# Mutating a minibinder against an alpha/beta hydrolase

The target was an alpha/beta hydrolase family protein from *Komagataeibacter saccharivorans*.

Target sequence: MELSSFRHDGPFIAHPPPSDARWDATAVAHGGHDTGRLIGQLRTLLAPYDVVIVPGLHNSAARHWQSRWQDLLDARRVAQDDWDHPGYESWVRGLEHTLSTCTRPVILIAHSLGSILVARWAAAQAGRTKVAGAFLVAPADIESPRAMAVEGMQDFLPLPEQPLPFPARIVASGDDEWLSSARARYLATKWHVPLLDAGQRGHIGNDAPLGIWPQGLAWLADLVHAIPAGHAPMDGHRAS

Starting binder sequence: GPPSTPVDEALYRQINEVAELIEEIDRASERVADSGDDSEAGRARARRLARRRERLDDLSFRLLQELLRRLAQR

The predicted pose of the binder on its target:
């Protein structure tokens, strides 16, 4: 069998990535020698921040780009009591608990319902937060008929229609069953954030064969570079 | 925001172009898998697509490394 053992999950010739390295299948797939430099560069860019992964419904499996990024970036992951039966107040508590453990300004990296959680949580903040920026991949449109069929998603209404209080990016996919292109443009307009086109990548989740997703990492680097120097979140919501 | 210099804009464009090529290869690989062709010809097509995918991954990796190097020099 001559199918590549160094490939991330592909639809027809996939082999499991090597399971024992924090730098995982991507390092093996690329011949290995430059992965340490890439990781060092990413961690240097992000050194001023605590990086927090915010998964959506059903969490993110080992092959999900968020899980790979968690390893690459040495990021934290929000813990939720129930990934399969979401409720807004419970999920806000998970987010806020993780934020309470962060001592540096925070970059949130969210997917699907997790992107909605971040946006709705942000809309409830009265001023500055410790969140310096957010990378919001494939927000699930909780006003869509598809979301209405999923127990618990309606608890995340209302969908905020106001500018986000920190730099952010929305990443959307043209064939996403959870977020139409029109709705992605709507959210980007209401939240006052750039919309980034990932092409035809479905819901950009467990089934998307992205590996470490270099395009996404480039977009993340752009977001971090766009955060104003000296105006990363300060002591939060305090008036001075 | 968008890249702040012309050099960074060219590099972002290259990263995006490689991402588009990867998408095309992934779609072609999916078509081959959906065909169910277990012949040697089918396996050879799959191997060619896999090798191209690996080369594009490597190129993406190098472009990202260069972008990060330039951002560190600002």
């Amino acid at each position: 069998m001559e199918l590549s053992s160094f490939r991330h999950d592909g639809p027809f010739i996939a082999h499991p990535p090597p399971s024992d390295a924090r730098w995982d299948a991507t390092a093996v797939a690329h011949g290995g020698h430059d992965t340490g430099r890439l990781i060092g560069q990413l961690r240097t860019l992000l050194a001023p921040y605590d990086v927090v992964i915010v998964p959506g419904l059903h969490n993110s499996a080992a092959r999900h780009w968020q899980s790979r990024w968690q390893d690459l970036l040495d990021a934290r992951r929000v813990a939720q009591d129930d990934w399969d039966h979401p409720g807004y107040e419970s999920w806000v508590r998970g987010l806020e608990h993780t934020l309470s453990t962060c001592t540096r300004p925070v970059i949130l990296i969210a997917h699907s319902l997790g992107s909605i959680l971040v946006a709705r949580w942000a809309a409830a903040q009265a001023g500055r937060t410790k969140v310096a920026g957010a990378f919001l991949v494939a927000p699930a449109d909780i006003e869509s008929p598809r979301a209405m069929a999923v127990e618990g998603m309606q608890d995340f209404l209302p969908l905020p229609e106001q500018p986000l209080p920190f730099p952010a990016r929305i990443v959307a996919s043209g064939d996403d069953e959870w977020l139409s292109s029109a709705r992605a443009r709507y959210l980007a307009t209401k939240w006052h954030v750039p919309l980034l086109d990932a092409g035809q990548r479905g819901h950009i989740g467990n089934d998307a064969p992205l590996g470490i997703w270099p395009q996404g990492l480039a977009w993340l680097a752009d977001l971090v570079h766009a955060i104003p120097a000296g105006h990363a979140p300060m002591d939060g919501h305090r008036a001075s | 925001g968008p890249p702040s210099t012309p050099v960074d804009e060219a590099l972002y464009r290259q990263i995006n172009e490689v991402a588009e090529l990867i998408e095309e290869i992934d779609r072609a690989s999916e078509r081959v898998a959906d065909s169910g062709d277990d012949s040697e010809a089918g396996r050879a097509r799959a191997r060619r697509l896999a090798r191209r995918r690996e080369r594009l991954d490597d190129l993406s990796f190098r472009l990202l490394q260069e972008l990060l190097r330039r951002l560190a020099q600002r």

All structures and outcomes here were computed, by predicting each complex and assessing its interface, and none was measured.

## Design 1: Phe61Trp and Leu64Met

With Phe61Trp and Leu64Met in the binder's second helix, computed binding went down sharply. Phe61 had rested against target Ile212, while Leu64 had no stable partner. The mutant could not be placed reliably on the target, so neither mutation could be singled out. The starting binder remained the template, the best design so far and the basis for the next.

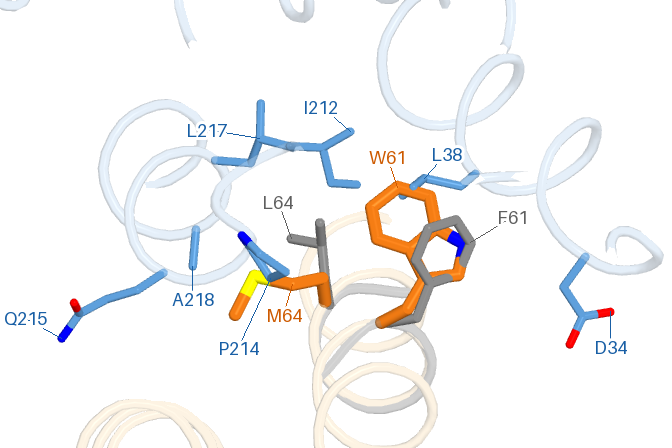
Phe61Trp and Leu64Met overlaid on the template's pose near target Leu38, Ile212 and Pro214, with old side chains gray, new ones orange and target residues blue. Throughout, dashed lines are the polar contacts of just the one model drawn; some don't hold up in repeat predictions, and the text doesn't count them.

## Design 2: Glu23Asp and Gln65Leu

Glu23Asp in helix 1 and Gln65Leu in helix 2 left computed binding about the same. Neither acid at position 23 held a contact. The binder shifted and Leu65 met target Asp71 and Leu72, where glutamine had lacked a partner, but the added packing brought no net gain. Neither mutation was kept.

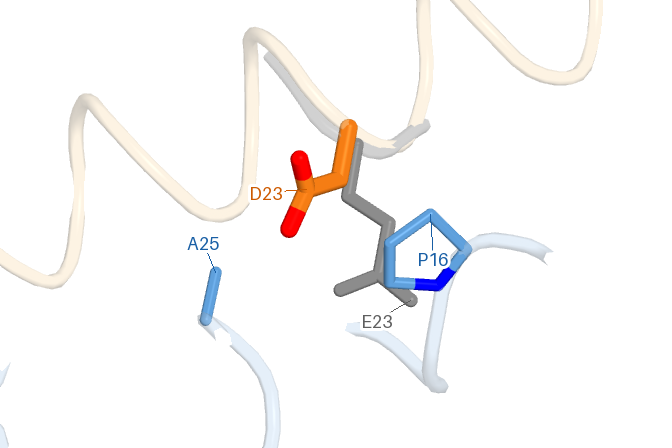
Glu23Asp, with the template overlaid on the new pose, near target Pro16 and Ala25.

## Design 3: Glu30Ile and Arg53Met

Computed binding went down steeply with Glu30Ile in helix 1 and Arg53Met in helix 2. Position 30 had no lasting contact before or after. Arg53 had hydrogen-bonded to the backbone of target Pro209, whereas Met53 only leaned on that proline, in a different pose. Methionine's side chain cannot donate this bond, which may explain part of the loss. The template stood.

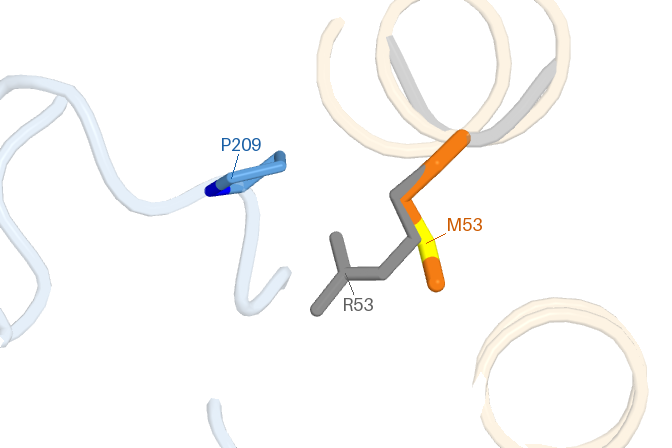
Arg53Met beside target Pro209, with the template overlaid on the new pose.

## Design 4: Gly1Tyr and Leu71Gln

Gly1Tyr in the N-terminal loop and Leu71Gln in helix 2 made little difference to computed binding. Neither original residue had a stable partner. Afterwards Tyr1 only grazed target Gln41 and Gln71 stayed free, while a shift brought binder Leu68 against target Arg43. The pair was not carried forward.

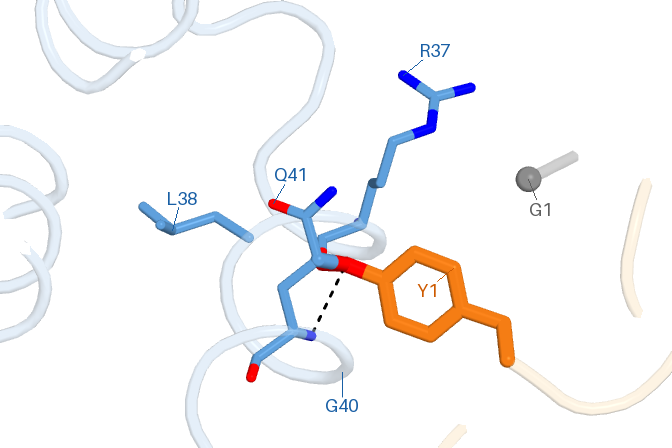
Gly1Tyr near target Arg37, Leu38 and Gln41, with the template overlaid on the new pose.

## Design 5: Asn16Leu and Glu54Met

After Asn16Leu in helix 1 and Glu54Met in helix 2, computed binding went far down. Both replaced polar side chains with hydrophobic ones, and the binder's placement became uncertain. Neither original residue had consistently touched the target, so the contacts did not explain the loss. The template was retained.

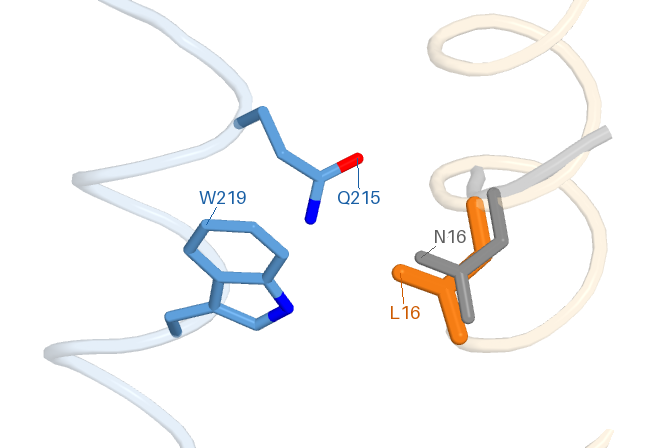
Asn16Leu near target Gln215 and Trp219.

## Design 6: Glu23His and Phe61His

With Glu23His in helix 1 and Phe61His in helix 2, computed binding went up. The binder took a different pose. Where Glu23 had lacked a partner, His23 hydrogen-bonded to the backbone of target Gln200 and to target Arg201, also lying against that arginine. His61 preserved phenylalanine's contact with target Ile212.

Histidine's ring can both pack and form hydrogen bonds, which plausibly suited the polar target loop around Gln200, although the two mutations were not tested apart. This design became the template.

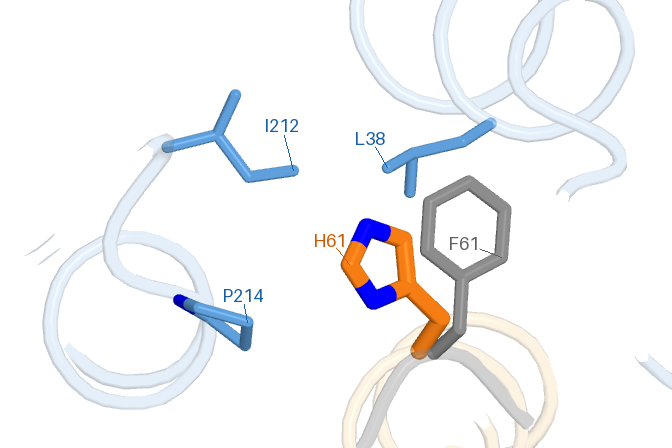
Phe61His near target Leu38, Ile212 and Pro214, with the earlier binder overlaid on the new pose.

## Design 7: Ser4Tyr and Glu24Trp

Ser4Tyr in the N-terminal loop and Glu24Trp in helix 1 sent computed binding down sharply. Ser4 had only brushed target Asp222, and Glu24 target Met1. With aromatic rings at both sites, no dependable pose emerged. Their bulk may have been hard to accommodate, but such faint contacts offered little explanation. Both were dropped.

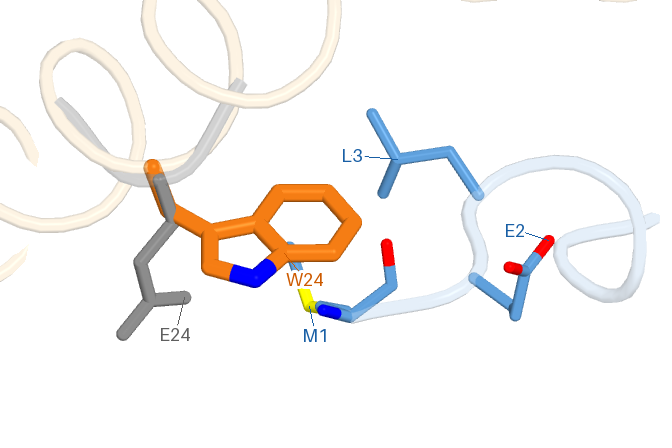
Glu24Trp overlaid on the template's pose near target Met1, Glu2 and Leu3.

## Design 8: Glu17Arg and Leu71Ile

Computed binding went down heavily with Glu17Arg in helix 1 and Leu71Ile in helix 2. Glu17 had no regular partner, but in this template Leu71 sat against Ala221 and His225 on a target helix. The mutant had no reliable pose. Isoleucine branches closer to the backbone than leucine and may have fitted less well, though the charge reversal at 17 could equally have been responsible. The template stayed.

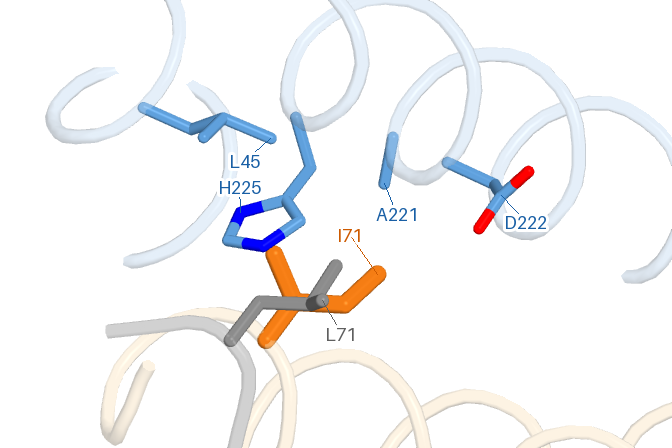
Leu71Ile near target Leu45, Ala221, Asp222 and His225.

## Design 9: Asp58Lys and Leu64Met

When helix 2 received Asp58Lys and Leu64Met, computed binding went far down. Asp58 had touched and hydrogen-bonded to target His33, and Leu64 had nestled among target Leu38, Pro214, Leu217 and Ala218. The mutant's position was uncertain. Lysine cannot replace aspartate as a hydrogen-bond acceptor, and flexible methionine may fill a hydrophobic patch less snugly than leucine. Either could have mattered, and neither was kept.

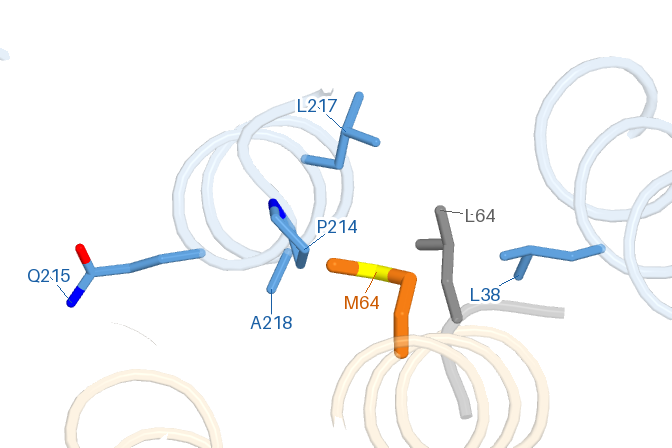
Leu64Met among target Leu38, Pro214, Leu217 and Ala218.

## Design 10: Asp8Glu and His23Asp

Asp8Glu and His23Asp, both in helix 1, drove computed binding steeply down. Asp8 had no stable contact, whereas His23 had bonded to target Gln200 and Arg201. No convincing pose remained. Losing histidine's reach and ring seemed the likelier cause in this template, but the pairing left that unproven. The template was unchanged.

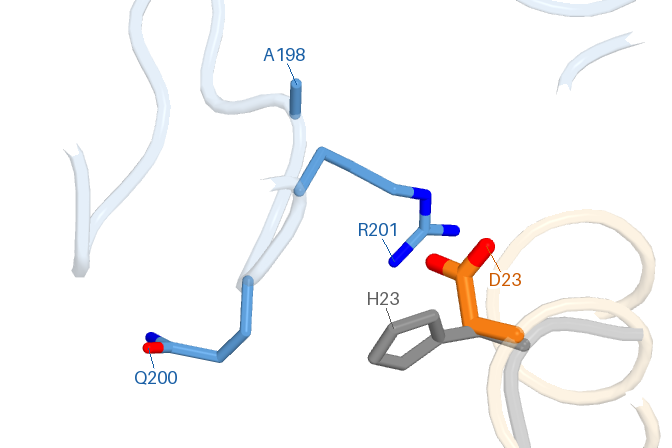
His23Asp overlaid on the template's pose near target Ala198, Gln200 and Arg201.

## Design 11: Glu17Arg and Arg45Glu

With Glu17Arg in helix 1 and Arg45Glu in helix 2, computed binding went down greatly. Neither original residue had a persistent partner, so direct contacts did not explain why the binder could no longer be placed reliably. Glu17Arg had now appeared in two large losses, each time with a companion mutation. Both reversals were discarded.

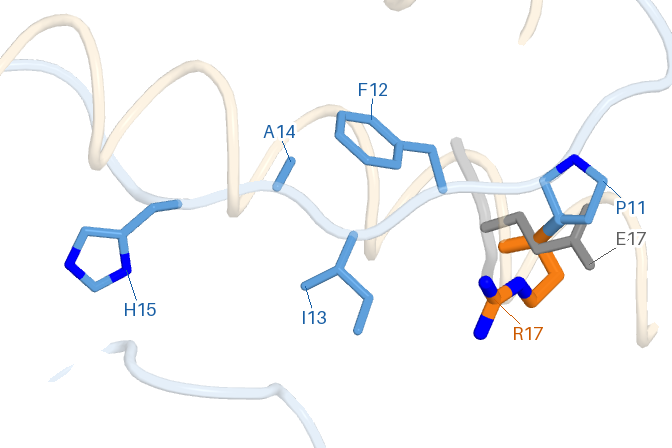
Glu17Arg near target Pro11, Phe12 and His15.

## Design 12: Tyr12Arg and His61Phe

Computed binding went up with Tyr12Arg in helix 1 and His61Phe in helix 2. Tyr12 had lain against target Ala218 and Asp222. Arg12 gave up the alanine but stayed on Asp222 and added a salt bridge to it. The restored Phe61 reached target His33 and Leu38 as well as Ile212, histidine's sole partner. As the pose shifted, binder Gln65 lost a hydrogen bond to the backbone of target Asp34.

A positive charge facing an acid and a nonpolar ring facing aliphatic side chains were both plausible contributors. The two mutations entered the template together.

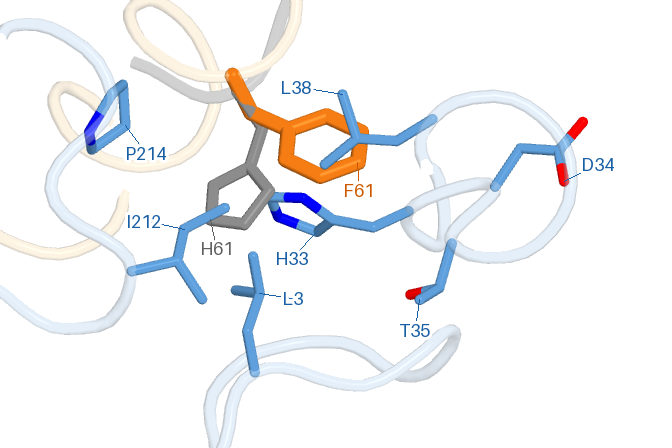
His61Phe near target His33, Leu38, Ile212 and Pro214.

## Design 13: Arg51Ile and Arg69His

Computed binding held roughly level after Arg51Ile and Arg69His in helix 2. Despite a shift in pose, position 51 remained without a partner, and His69 skimmed target Gln41 just as arginine had. Both sites appeared peripheral, and the template kept its arginines.

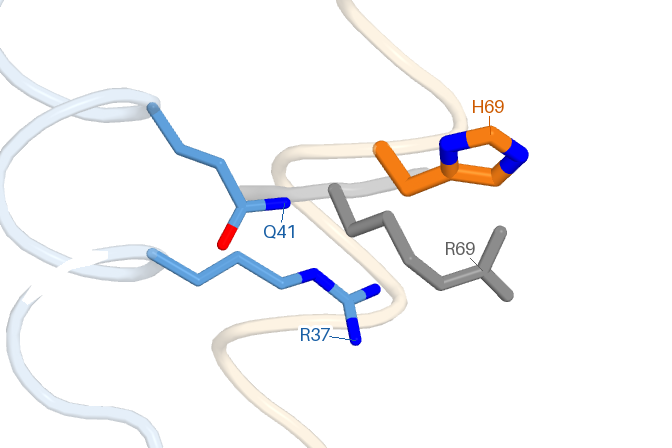
Arg69His near target Arg37 and Gln41.

## Design 14: Gln14Asn and Leu21Ile

Gln14Asn and Leu21Ile in helix 1 left computed binding essentially unchanged. Both positions acquired partners as the binder moved: Asn14 met target Met1 and Leu3, and Ile21 met target Arg7. Binder Gln65 regained its bond to the backbone of target Asp34, while Phe61 lost touch with target His33. The new contacts may have been weak or offset by that loss. The template was retained.

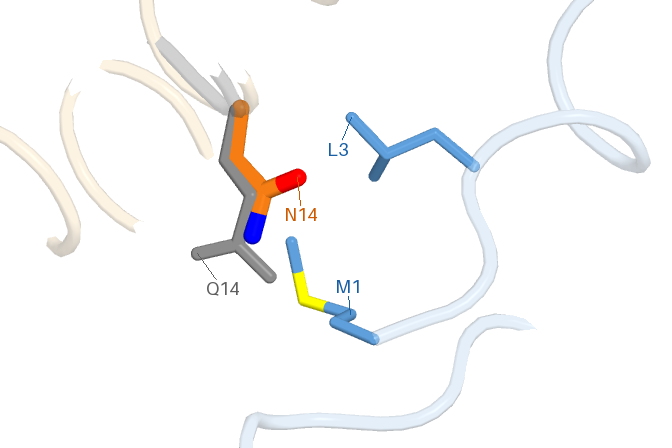
Gln14Asn near target Met1 and Leu3, with the template overlaid on the new pose.

## Design 15: Arg62Asp and Gln65Leu

With Arg62Asp and Gln65Leu in helix 2, computed binding stayed about where it was. Position 62 held no contact with either charge. Gln65 had rested on target Gln41 and shared a backbone hydrogen bond with it, whereas Leu65, in a shifted pose, lay against target Arg37 and Leu38. As in design 2, leucine seemed tolerated without offering an advantage. Neither mutation was adopted.

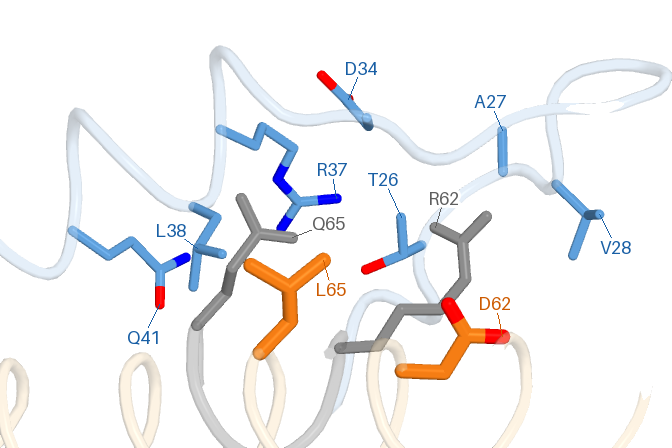
Gln65Leu and Arg62Asp near target Asp34, Arg37, Leu38 and Gln41.

## Design 16: His23Glu and Arg62Phe

His23Glu in helix 1 and Arg62Phe in helix 2 moved computed binding up. Glu23 lost histidine's hydrogen bond to target Arg201 but kept the one to the Gln200 backbone, and its packing extended from those two target residues to Gly199. Phe62, like the arginine before it, had no stable partner.

The pose shifted, and binder Asp26 formed a salt bridge with target Arg201. Binder Ala19 lost its backbone hydrogen bond to that arginine, and binder Arg53 came close to it, a potentially repulsive pairing. A more acidic binder may have suited this arginine-bearing loop, but neither mutation could be credited alone. This design became the template.

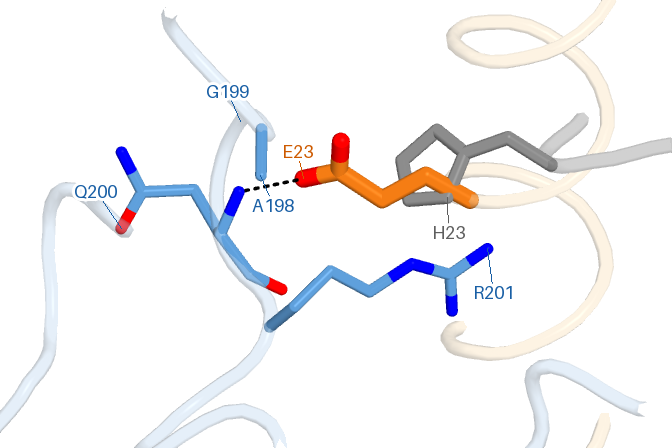
His23Glu beside target Ala198, Gly199, Gln200 and Arg201.

## Design 17: Arg12His and Glu23Asp

After Arg12His and Glu23Asp in helix 1, computed binding went down. His12 still touched target Asp222 but lacked the salt bridge, consistent with histidine being mostly uncharged. The shorter Asp23 kept the bond to the backbone of target Gln200 and the contact with Arg201, but no longer packed against Gly199 or Gln200. In the shifted pose, binder Arg74 gained packing and a hydrogen bond with target His225, apparently too little to compensate. The template stood.

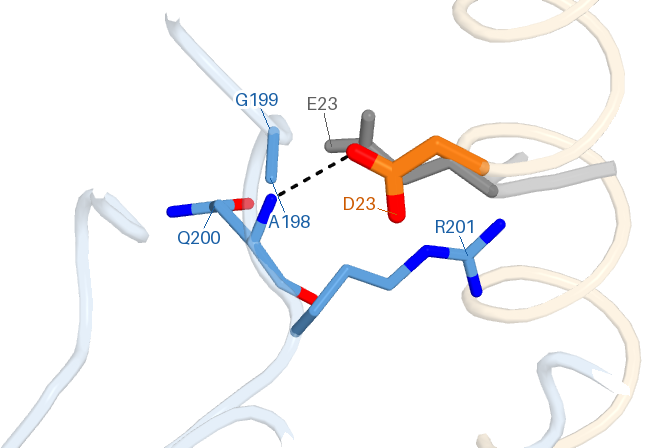
Glu23Asp beside target Gly199, Gln200 and Arg201.

## Design 18: Glu17Arg and Leu71Glu

Computed binding went down sharply with Glu17Arg in helix 1 and Leu71Glu in helix 2. In this template Glu17 had lain against target Arg7, and Leu71 against target Ala221 and His225. The binder adopted another pose in which both positions lost their partners. Glutamate was probably a poor substitute for hydrophobic packing. Arg17 may also have been repelled by target Arg7, though that would not readily explain designs 8 and 11, whose template lacked this contact. Neither mutation was kept.

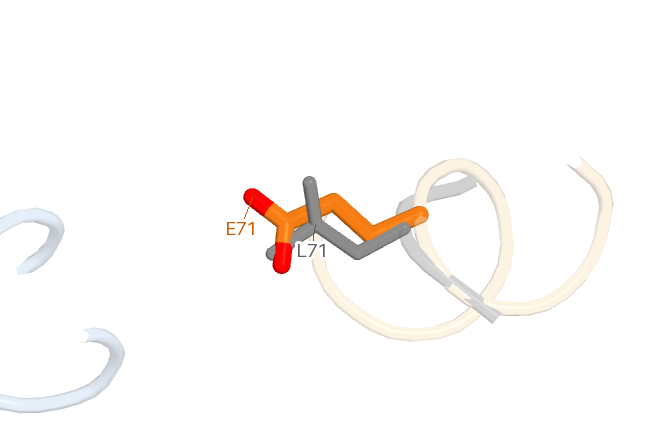
Leu71Glu, with the template overlaid on the new pose.

## The resulting binder: Tyr12Arg and Arg62Phe

Design 16 was the best overall, with a confidently predicted interface and computed binding far above the start. Positions 23 and 61 had returned to their starting residues, leaving Tyr12Arg and Arg62Phe as the only net mutations.

Final binder sequence: GPPSTPVDEALRRQINEVAELIEEIDRASERVADSGDDSEAGRARARRLARRRERLDDLSFFLLQELLRRLAQR

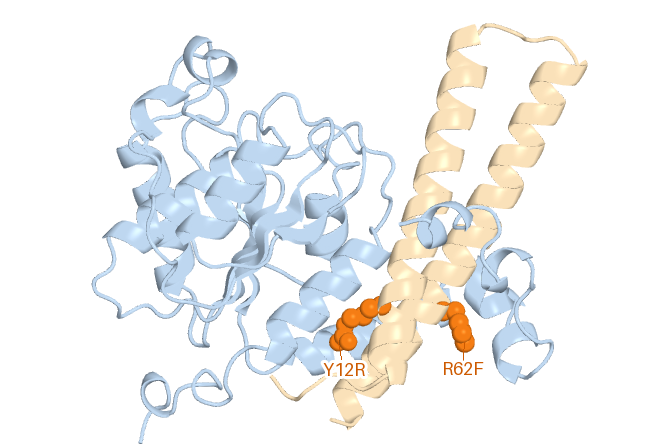
The whole final complex, with the target pale blue, the binder pale orange and the Tyr12Arg and Arg62Phe side chains as orange spheres.

## What this target wants from a binder

On helix 2, the predictions favored a hydrophobic face: phenylalanine at 61 against target Leu38 and Ile212, and leucine at 64 among target Leu38, Pro214, Leu217 and Ala218. Leucines at 67, 68 and 71 continued this strip across target Ala218, Gln41, Leu42, Ala221 and His225.

On helix 1, they favored complementary charges and hydrogen bonds. Arg12 paired with target Asp222, Glu20 with target Arg7, and Asp26 with target Arg201, while Asn16 bonded to target Gln215. Position 23 did best with glutamate or histidine, able to bond to the backbone of target Gln200 while packing along its loop. The roles of binder positions 20, 26, 67 and 68 rested on modelled contacts alone, since they were never mutated.

Because mutations came in pairs, the warnings were inferences. The predictions argued most consistently against arginine at 17 and methionine at 64. They also discouraged tryptophan at 61, removing the hydrogen-bonding group of Arg53, and, once those sites were engaged, placing aspartate at 23 or replacing Asp58 or Leu71. Extra contacts at the margins did not by themselves raise computed binding.